The site posed a problem of mixed chemistry: its helices and loops set lysines, arginines and acidic residues among neutral amides and hydrophobic side chains. A binder had to accommodate those charges while finding nonpolar surface to cover. The target was an XRE-family helix-turn-helix transcriptional regulator from Treponema, possibly one domain of it, and the binder was an antibody Fv. All structures and binding effects described here were computed, not measured.

Target sequence: MSDFWRRVDEELEYLGKNRTYLANKCEFSLTNFNLGIKRGSIPSADTAVKIAAVLGVSVEYLVNGTDNANSSKNHEEEQNQLRLYRKHSEIIKKCEELSSEKEKLLVDFLDKFSKC

Starting Fv: VH: EVQLQESGPSLVKPSQTLSLTCSVTGDSDDADYLSWIRKFPGNKLEYMGYIYDGDRVFYHPSLKSRISITRDTSKNQHYLQLSSVTTEDTATYYCANEDLAYWGEGTLVTVSA VL: DIVLTQSPATLSVTPGDSVSLSCRASQSIENFLHWYQQKSHESPRLLIKYTSELLSGIPSRFSGSGSGTDFTLSINSVETEDFGMYFCQQNYNIPHTFGGGTKLEIK

Modelled complex:
Amino acid sequence: MSDFWRRVDEELEYLGKNRTYLANKCEFSLTNFNLGIKRGSIPSADTAVKIAAVLGVSVEYLVNGTDNANSSKNHEEEQNQLRLYRKHSEIIKKCEELSSEKEKLLVDFLDKFSKC
Amino acid sequence: EVQLQESGPSLVKPSQTLSLTCSVTGDSDDADYLSWIRKFPGNKLEYMGYIYDGDRVFYHPSLKSRISITRDTSKNQHYLQLSSVTTEDTATYYCANEDLAYWGEGTLVTVSA
Amino acid sequence: DIVLTQSPATLSVTPGDSVSLSCRASQSIENFLHWYQQKSHESPRLLIKYTSELLSGIPSRFSGSGSGTDFTLSINSVETEDFGMYFCQQNYNIPHTFGGGTKLEIK
């Protein structure tokens, strides 16, 4: 049984429900649920979204086992990128008004200027 | 179509372990997931528990310390064990599929000295 | 545990009568209520699943209705083969539970 389905069963146990409840809420046949679990198959993204919505968890959690481990590293990097974007937002906005050729010239200028 | 048949001793002494077998015939895809239900004298039904993939089980909380549900998928057989029985465990025992659409014939187990 | 209370405990009728059997849940179970018939010396037979879905092969004189906490099994023009016990069952919450039953008997 895949880790995805093990986590599904754990969340069902927490809710006081079983797979019959989940199959009904997701409008899937109970037989198809059980066959997929028996074979160790991970469901399609569409099915995984429905399952996650019923359980009140993220698809990422069901697939990977935790949002927080991956999210905290990615979150820290994303926050640093947002901070830099906000710090330099006026320059970035003005760069969007430039053609690709003019933008390259600006980058060359900045490179030479910063080394002086 | 699935057919279910319970078998085992009809008489068990107090403090012993009640042991029953459910044999499954027909479509083998349904054989892996089974529920056990018992009906007491006086027509009270109790859902005892079920087994599903990975040998995961659910047991009714009142039975959790005494019940064991297992299976042998190679034989299409499921097993119920209930330890430390008393006369209050006298009942007709049924196996049924996971959603209780198909039931076995049932077997009466009497717990008596 | 969700308690299902069935009423009346016994219902005596003549063939041809129409009857209604009640099942009340101690909390909302949405539509997760199922009806079973059990005749003497037979196993329970599923009649209706999810409140109103009649199983294949069950006569159309049987119907189910309700939601939440109040559910009804109706039999229009009772036939002689309909006498026996009727149980409701919920699979909304673990542990799954049954009602105490209604005995439908000939008057």

H: and L: mark the binder's heavy and light chains, each numbered sequentially, and unprefixed residues belong to the target. Each candidate was built on the incumbent, the best design up to that point.

In the starting model, H:D32, H:D53, H:R56 and L:E30 formed salt bridges with K38, R19, D9 and K25, respectively. L:F32 lay against Y21, N24 and K25, while CDR-L3 followed the loop from G16 to N18.

Candidate 1 combined H:Y52P in CDR-H2 with L:Y92G in CDR-L3 and lost heavily to the incumbent on predicted affinity. H:Y52 had rested on R19, and L:Y92 had covered K17 and Y21, with a backbone hydrogen bond to K17. The variant could not be placed reliably on the target. Proline restricts a backbone and glycine loosens it, so either may have disturbed its loop, besides removing a ring.

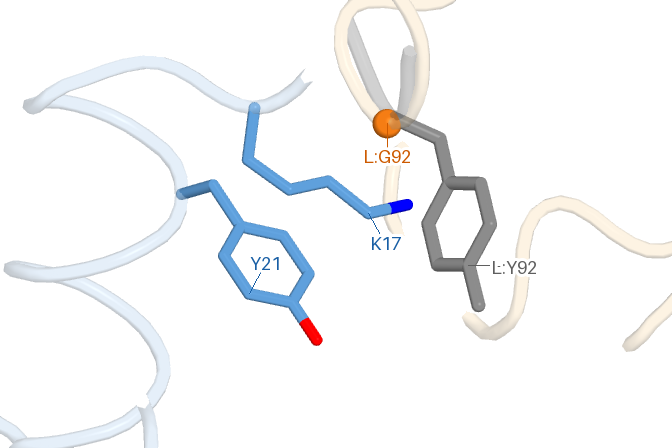
L:Y92G beside K17 and Y21, with the old side chain in gray, the new in orange and target residues in blue. Here and below, any dashes link polar atoms that lie close in one sampled model; a bond that most other predictions lack is treated as absent in the text.

Candidate 2 carried L:Y50A in CDR-L2 and L:N93L in CDR-L3, and its modelled binding was worse than the incumbent's. Alanine lost the tyrosine's contact with N24. Leucine exchanged a hydrogen bond to K17 for packing on G16, and H:D99 reached L30. The pair alone could not show which mutation was responsible.

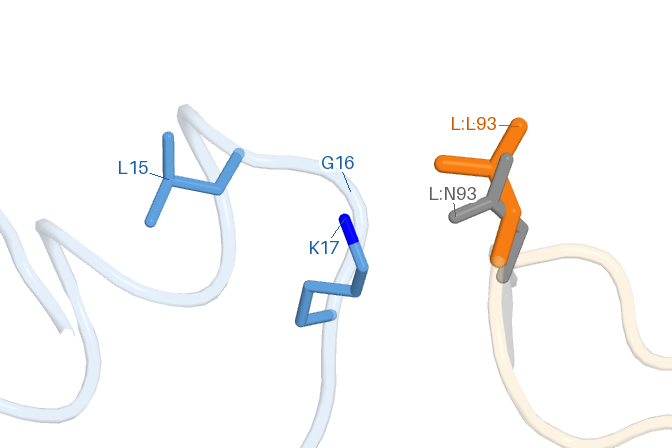
L:N93L near L15, G16 and K17.

Candidate 3 took L:Y50A alone, which produced weaker predicted binding. The N24 contact again disappeared, and a new hydrogen bond from L:H96 to N18 did not compensate. A ring can lie across an asparagine amide, and a methyl group was probably too short to substitute.

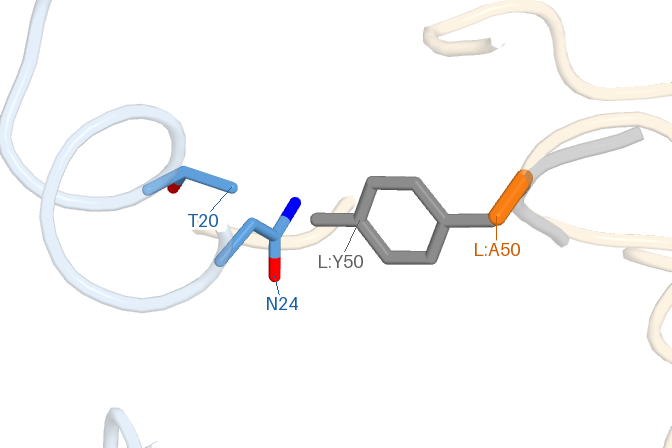
L:Y50A near T20 and N24.

With H:D53T in CDR-H2 and L:N93L, candidate 4 was expected to surpass the incumbent. Threonine replaced the R19 salt bridge with a backbone hydrogen bond to that residue and packed against I37 and K38, while leucine again settled on G16. H:R56 gained a salt bridge to E13, H:D32 added packing on K38, and H:E98 moved its hydrogen bond from N34 to T20. Closer packing may have outweighed an exposed ion pair, though neither mutation was isolated. Both were carried forward.

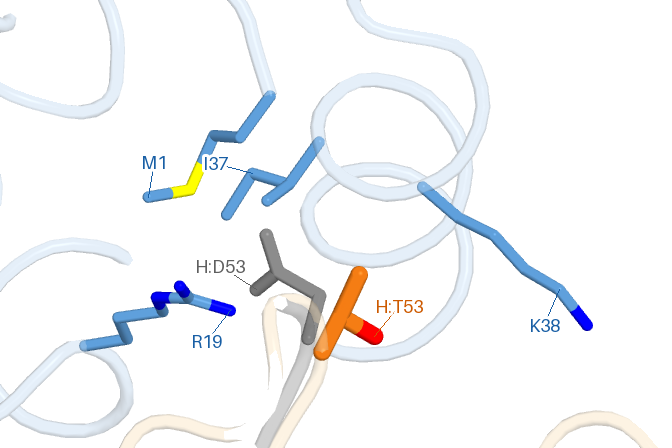
H:D53T among M1, R19, I37 and K38.

Candidate 5, with H:R56S in CDR-H2 and L:S28F in CDR-L1, roughly tied on predicted affinity and was set aside. Serine hydrogen-bonded to D9 in place of arginine's packing there and its salt bridge to E13, suggesting that the charge was dispensable. Neither residue at L:28 touched the target consistently.

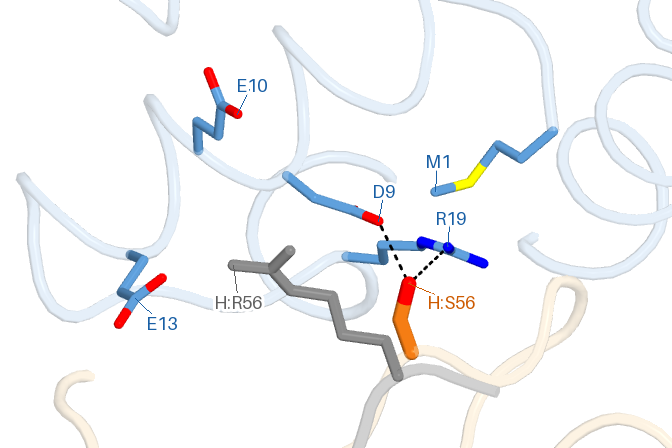
H:R56S near D9, E10, E13 and R19.

After H:Y33E in CDR-H1 and L:F32L in CDR-L1, candidate 6 had far worse computed binding than the incumbent. Glutamate left N34 for a salt bridge with K38. Leucine kept only Y21 of the three residues that phenylalanine had covered. The hydrogen bonds from H:T53 to R19 and H:E98 to T20 also vanished. The new ion pair, even with L:H96 reaching N18, apparently could not repay these losses.

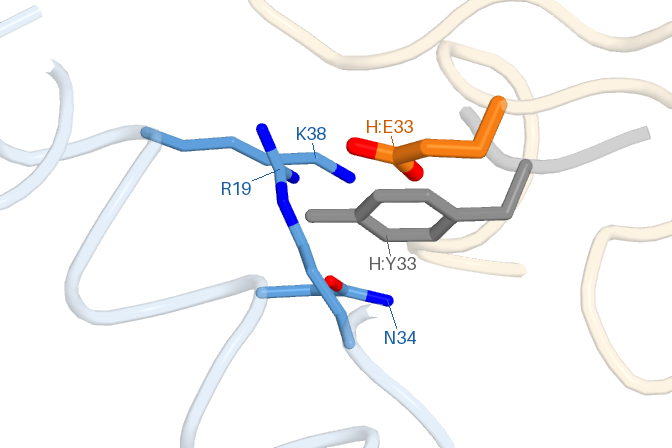
H:Y33E near R19, N34 and K38.

Candidate 7 introduced H:Y52Q, which left predicted binding essentially unaltered, and the incumbent stayed. Glutamine lay against R19 as tyrosine had, so this contact did not seem to require a ring.

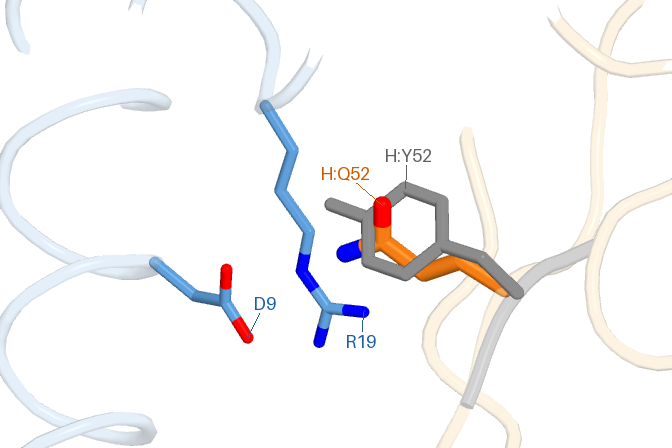
H:Y52Q near D9 and R19.

Given H:Y33N, candidate 8 was expected to outperform the incumbent, and it took over. Asparagine only grazed N34, where tyrosine had packed, but in CDR-H3 H:E98 regained its hydrogen bond to N34 and H:D99 met L30. A small, neutral side chain may have let that loop approach the helix, a benefit not seen in the glutamate variant.

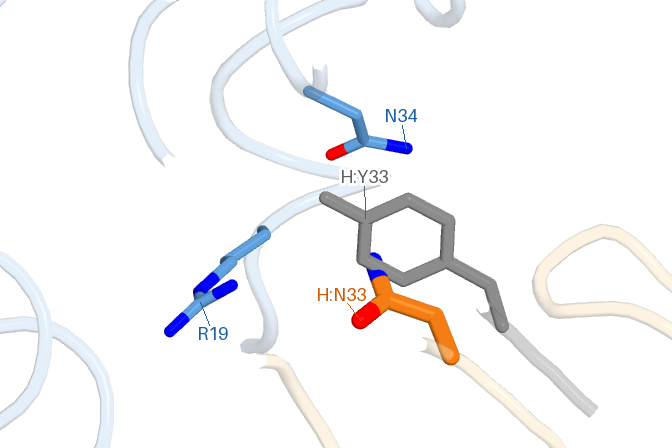
H:Y33N near R19 and N34.

Candidate 9 paired the reversion H:T53D with L:I94L in CDR-L3 and drew about level on modelled affinity, so neither was kept. Aspartate restored the R19 salt bridge at the expense of the backbone hydrogen bond and K38 packing. Leucine lost N18 but preserved the backbone-to-backbone hydrogen bond with G16. The tie cautioned against crediting threonine alone for the earlier gain.

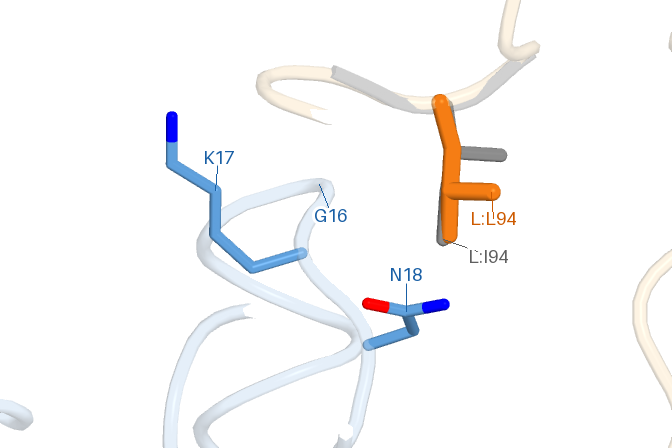
L:I94L along G16, K17 and N18.

With L:Y92R, candidate 10 was predicted to bind worse than the incumbent. Arginine still packed on K17 and Y21, but brought a positive charge close to the lysine, making repulsion a likely cause. Neighbouring L:L93 shifted from G16 to K17.

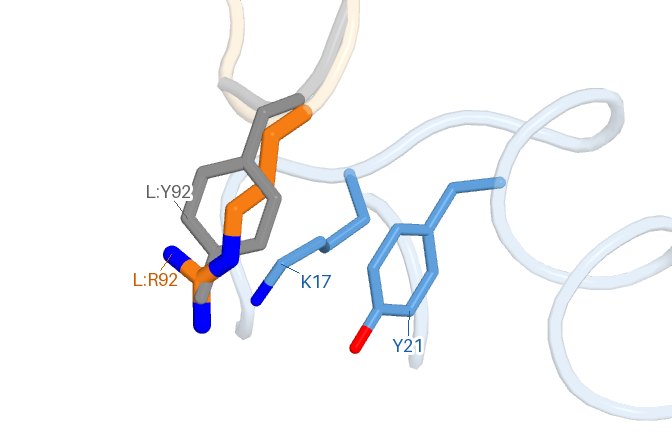
L:Y92R beside K17 and Y21.

Candidate 11 combined L:Y92F with the reversion L:L93N, producing about the same computed binding, and was not adopted. Phenylalanine retained the K17 and Y21 packing and made a backbone hydrogen bond to K17, so the hydroxyl looked unnecessary. Asparagine traded G16 packing for its original hydrogen bond to K17.

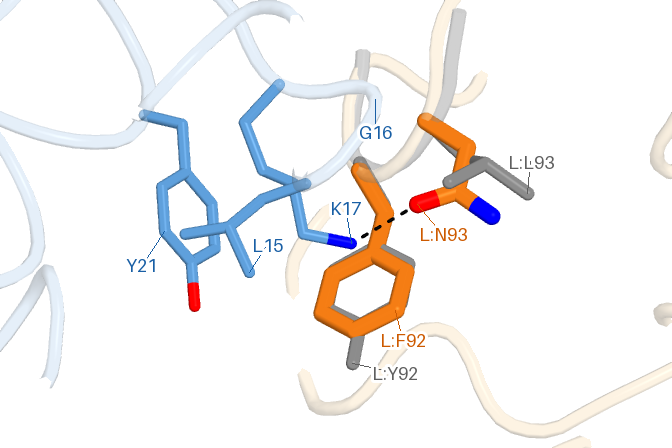
L:Y92F and L:L93N near L15, G16, K17 and Y21.

Candidate 12, carrying H:Y52V and H:G54Y in CDR-H2, was expected to surpass the incumbent. Valine stayed on R19 but gave up the packing and hydrogen bond that tyrosine had by then formed with N18. Where glycine had made no lasting contact, the new tyrosine packed on M1, I37 and K38 and hydrogen-bonded to the K38 backbone. H:T53 added another hydrogen bond to R19. Covering this unused surface plausibly drove the gain, although the mutations were not separated. Both entered the incumbent.

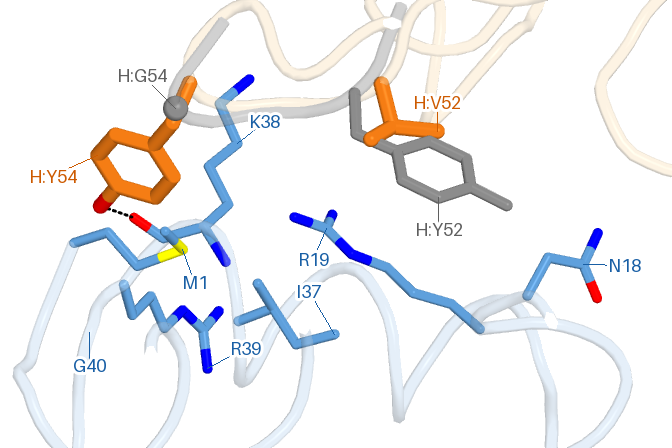
H:G54Y and H:Y52V among M1, N18, R19, I37 and K38.

Candidate 13, with H:T53S and H:E98N, about tied on predicted affinity and went no further. Serine reproduced threonine's contacts with R19 and K38, implying little need for the methyl group. The shorter asparagine held T20 but lost N34 and L30, while H:D32 regained packing on K38.

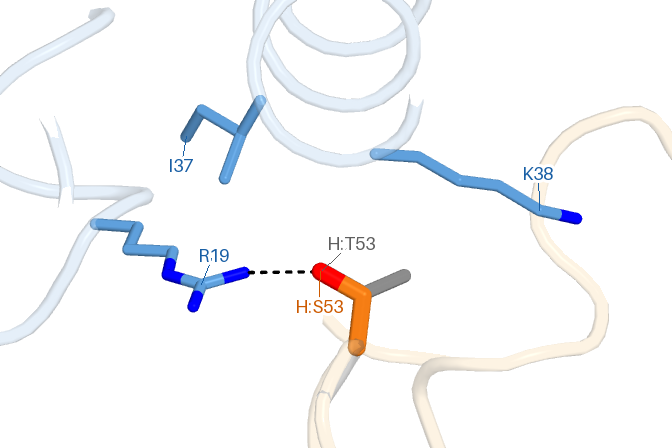
H:T53S near R19, I37 and K38.

After H:Y50K in CDR-H2 and L:I94K, modelled binding of candidate 14 was far worse than the incumbent's. H:K50 only skimmed N18 and T20, whereas tyrosine had packed on N18. L:K94 kept its loop contacts and added a hydrogen bond to the K17 backbone, but H:T53 lost both bonds to R19 and H:R56 lost E13. Two added positive charges near K17 and R19 may have unsettled the interface.

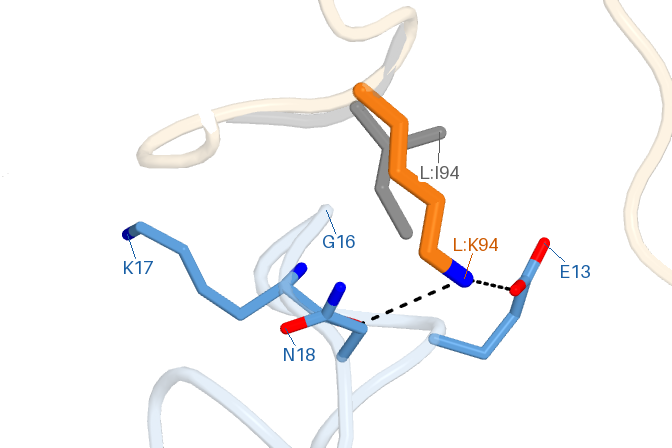
L:I94K near E13, G16, K17 and N18.

Candidate 15 brought together H:Y54H and L:F32L, producing weaker predicted binding. Histidine packed on M1 and hydrogen-bonded to its backbone, but let go of I37 and K38. Leucine again lost N24 and K25. Both smaller side chains covered less of the target, so either could have been responsible.

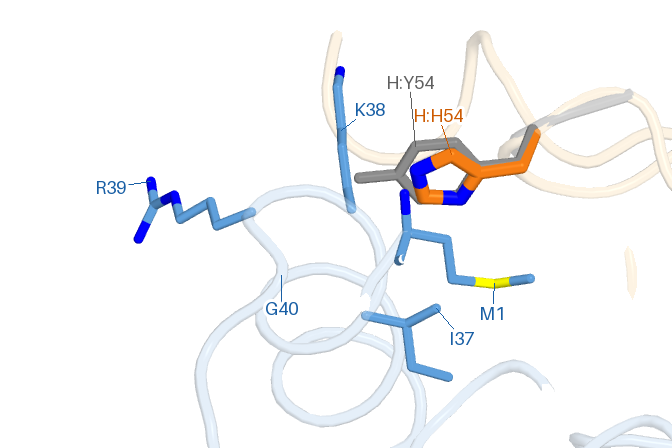
H:Y54H near M1, I37 and K38.

Given H:D29E in CDR-H1, candidate 16 was expected to roughly equal the incumbent, which remained. Like aspartate, glutamate merely brushed T31 and L35, neutral residues that offered it no charged partner.

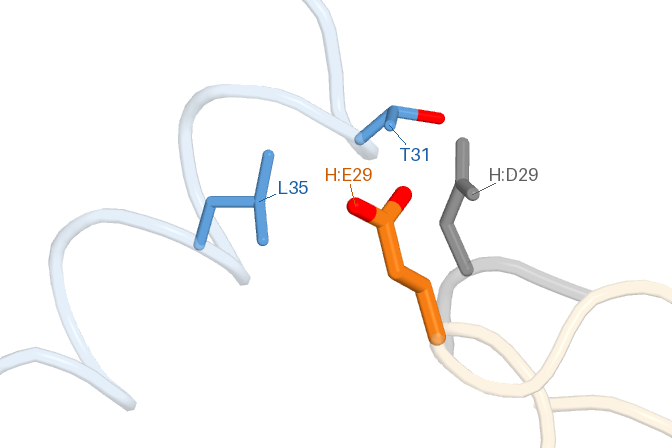
H:D29E near T31 and L35.

Candidate 17 placed H:D29W at the same position and also came out about even on computed affinity. Tryptophan packed on T31, but H:T53 lost one hydrogen bond to R19. The changes may have cancelled, or this edge position may simply have mattered little.

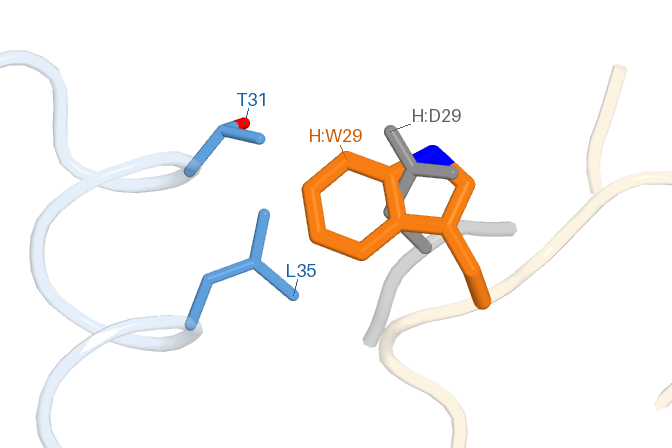
H:D29W near T31 and L35.

Candidate 12 was therefore the best design overall, carrying H:Y33N, H:Y52V, H:D53T, H:G54Y and L:N93L. Its interface was modelled with confidence, and its predicted binding was far better than the starting Fv's.

Final Fv: VH: EVQLQESGPSLVKPSQTLSLTCSVTGDSDDADNLSWIRKFPGNKLEYMGYIVTYDRVFYHPSLKSRISITRDTSKNQHYLQLSSVTTEDTATYYCANEDLAYWGEGTLVTVSA VL: DIVLTQSPATLSVTPGDSVSLSCRASQSIENFLHWYQQKSHESPRLLIKYTSELLSGIPSRFSGSGSGTDFTLSINSVETEDFGMYFCQQNYLIPHTFGGGTKLEIK

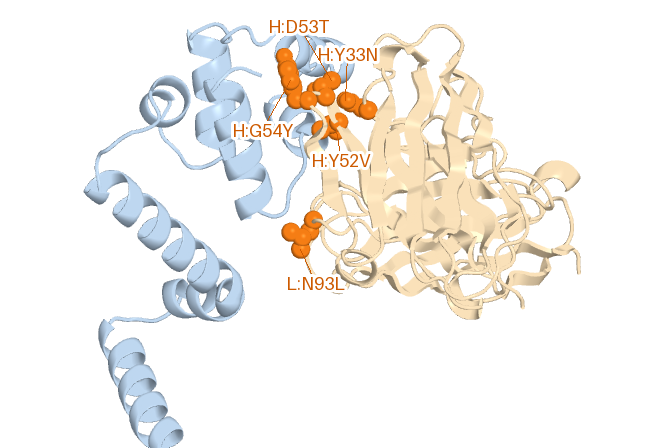
The whole final complex, with the target in pale blue, the binder in pale orange and side chains that differ from the start as orange spheres.

Overall, the predictions favored broad aromatic coverage: L:Y50 on N24, tyrosine or phenylalanine at L:92 over K17 and Y21, and, on evidence from paired mutations, L:F32 across Y21, N24 and K25 and H:Y54 across M1, I37 and K38. They also favored a small, neutral residue at H:33, with H:E98 and H:D99 reaching the helix. Around R19, H:52 accepted tyrosine, glutamine or valine, and H:53 accepted threonine, serine or aspartate. Isoleucine or leucine at L:94 preserved the backbone pairing with G16. The salt bridges from H:D32 to K38 and L:E30 to K25 persisted in the final model but were never tested directly, while H:29, H:56, H:98, L:28 and L:93 appeared tolerant.

The predictions argued against trimming L:Y50 or placing a positive charge at L:92. With less certainty about the individual culprit, they also disfavored lysines at H:50 and L:94, glutamate at H:33, leucine at L:32, histidine at H:54, proline at H:52 and glycine at L:92.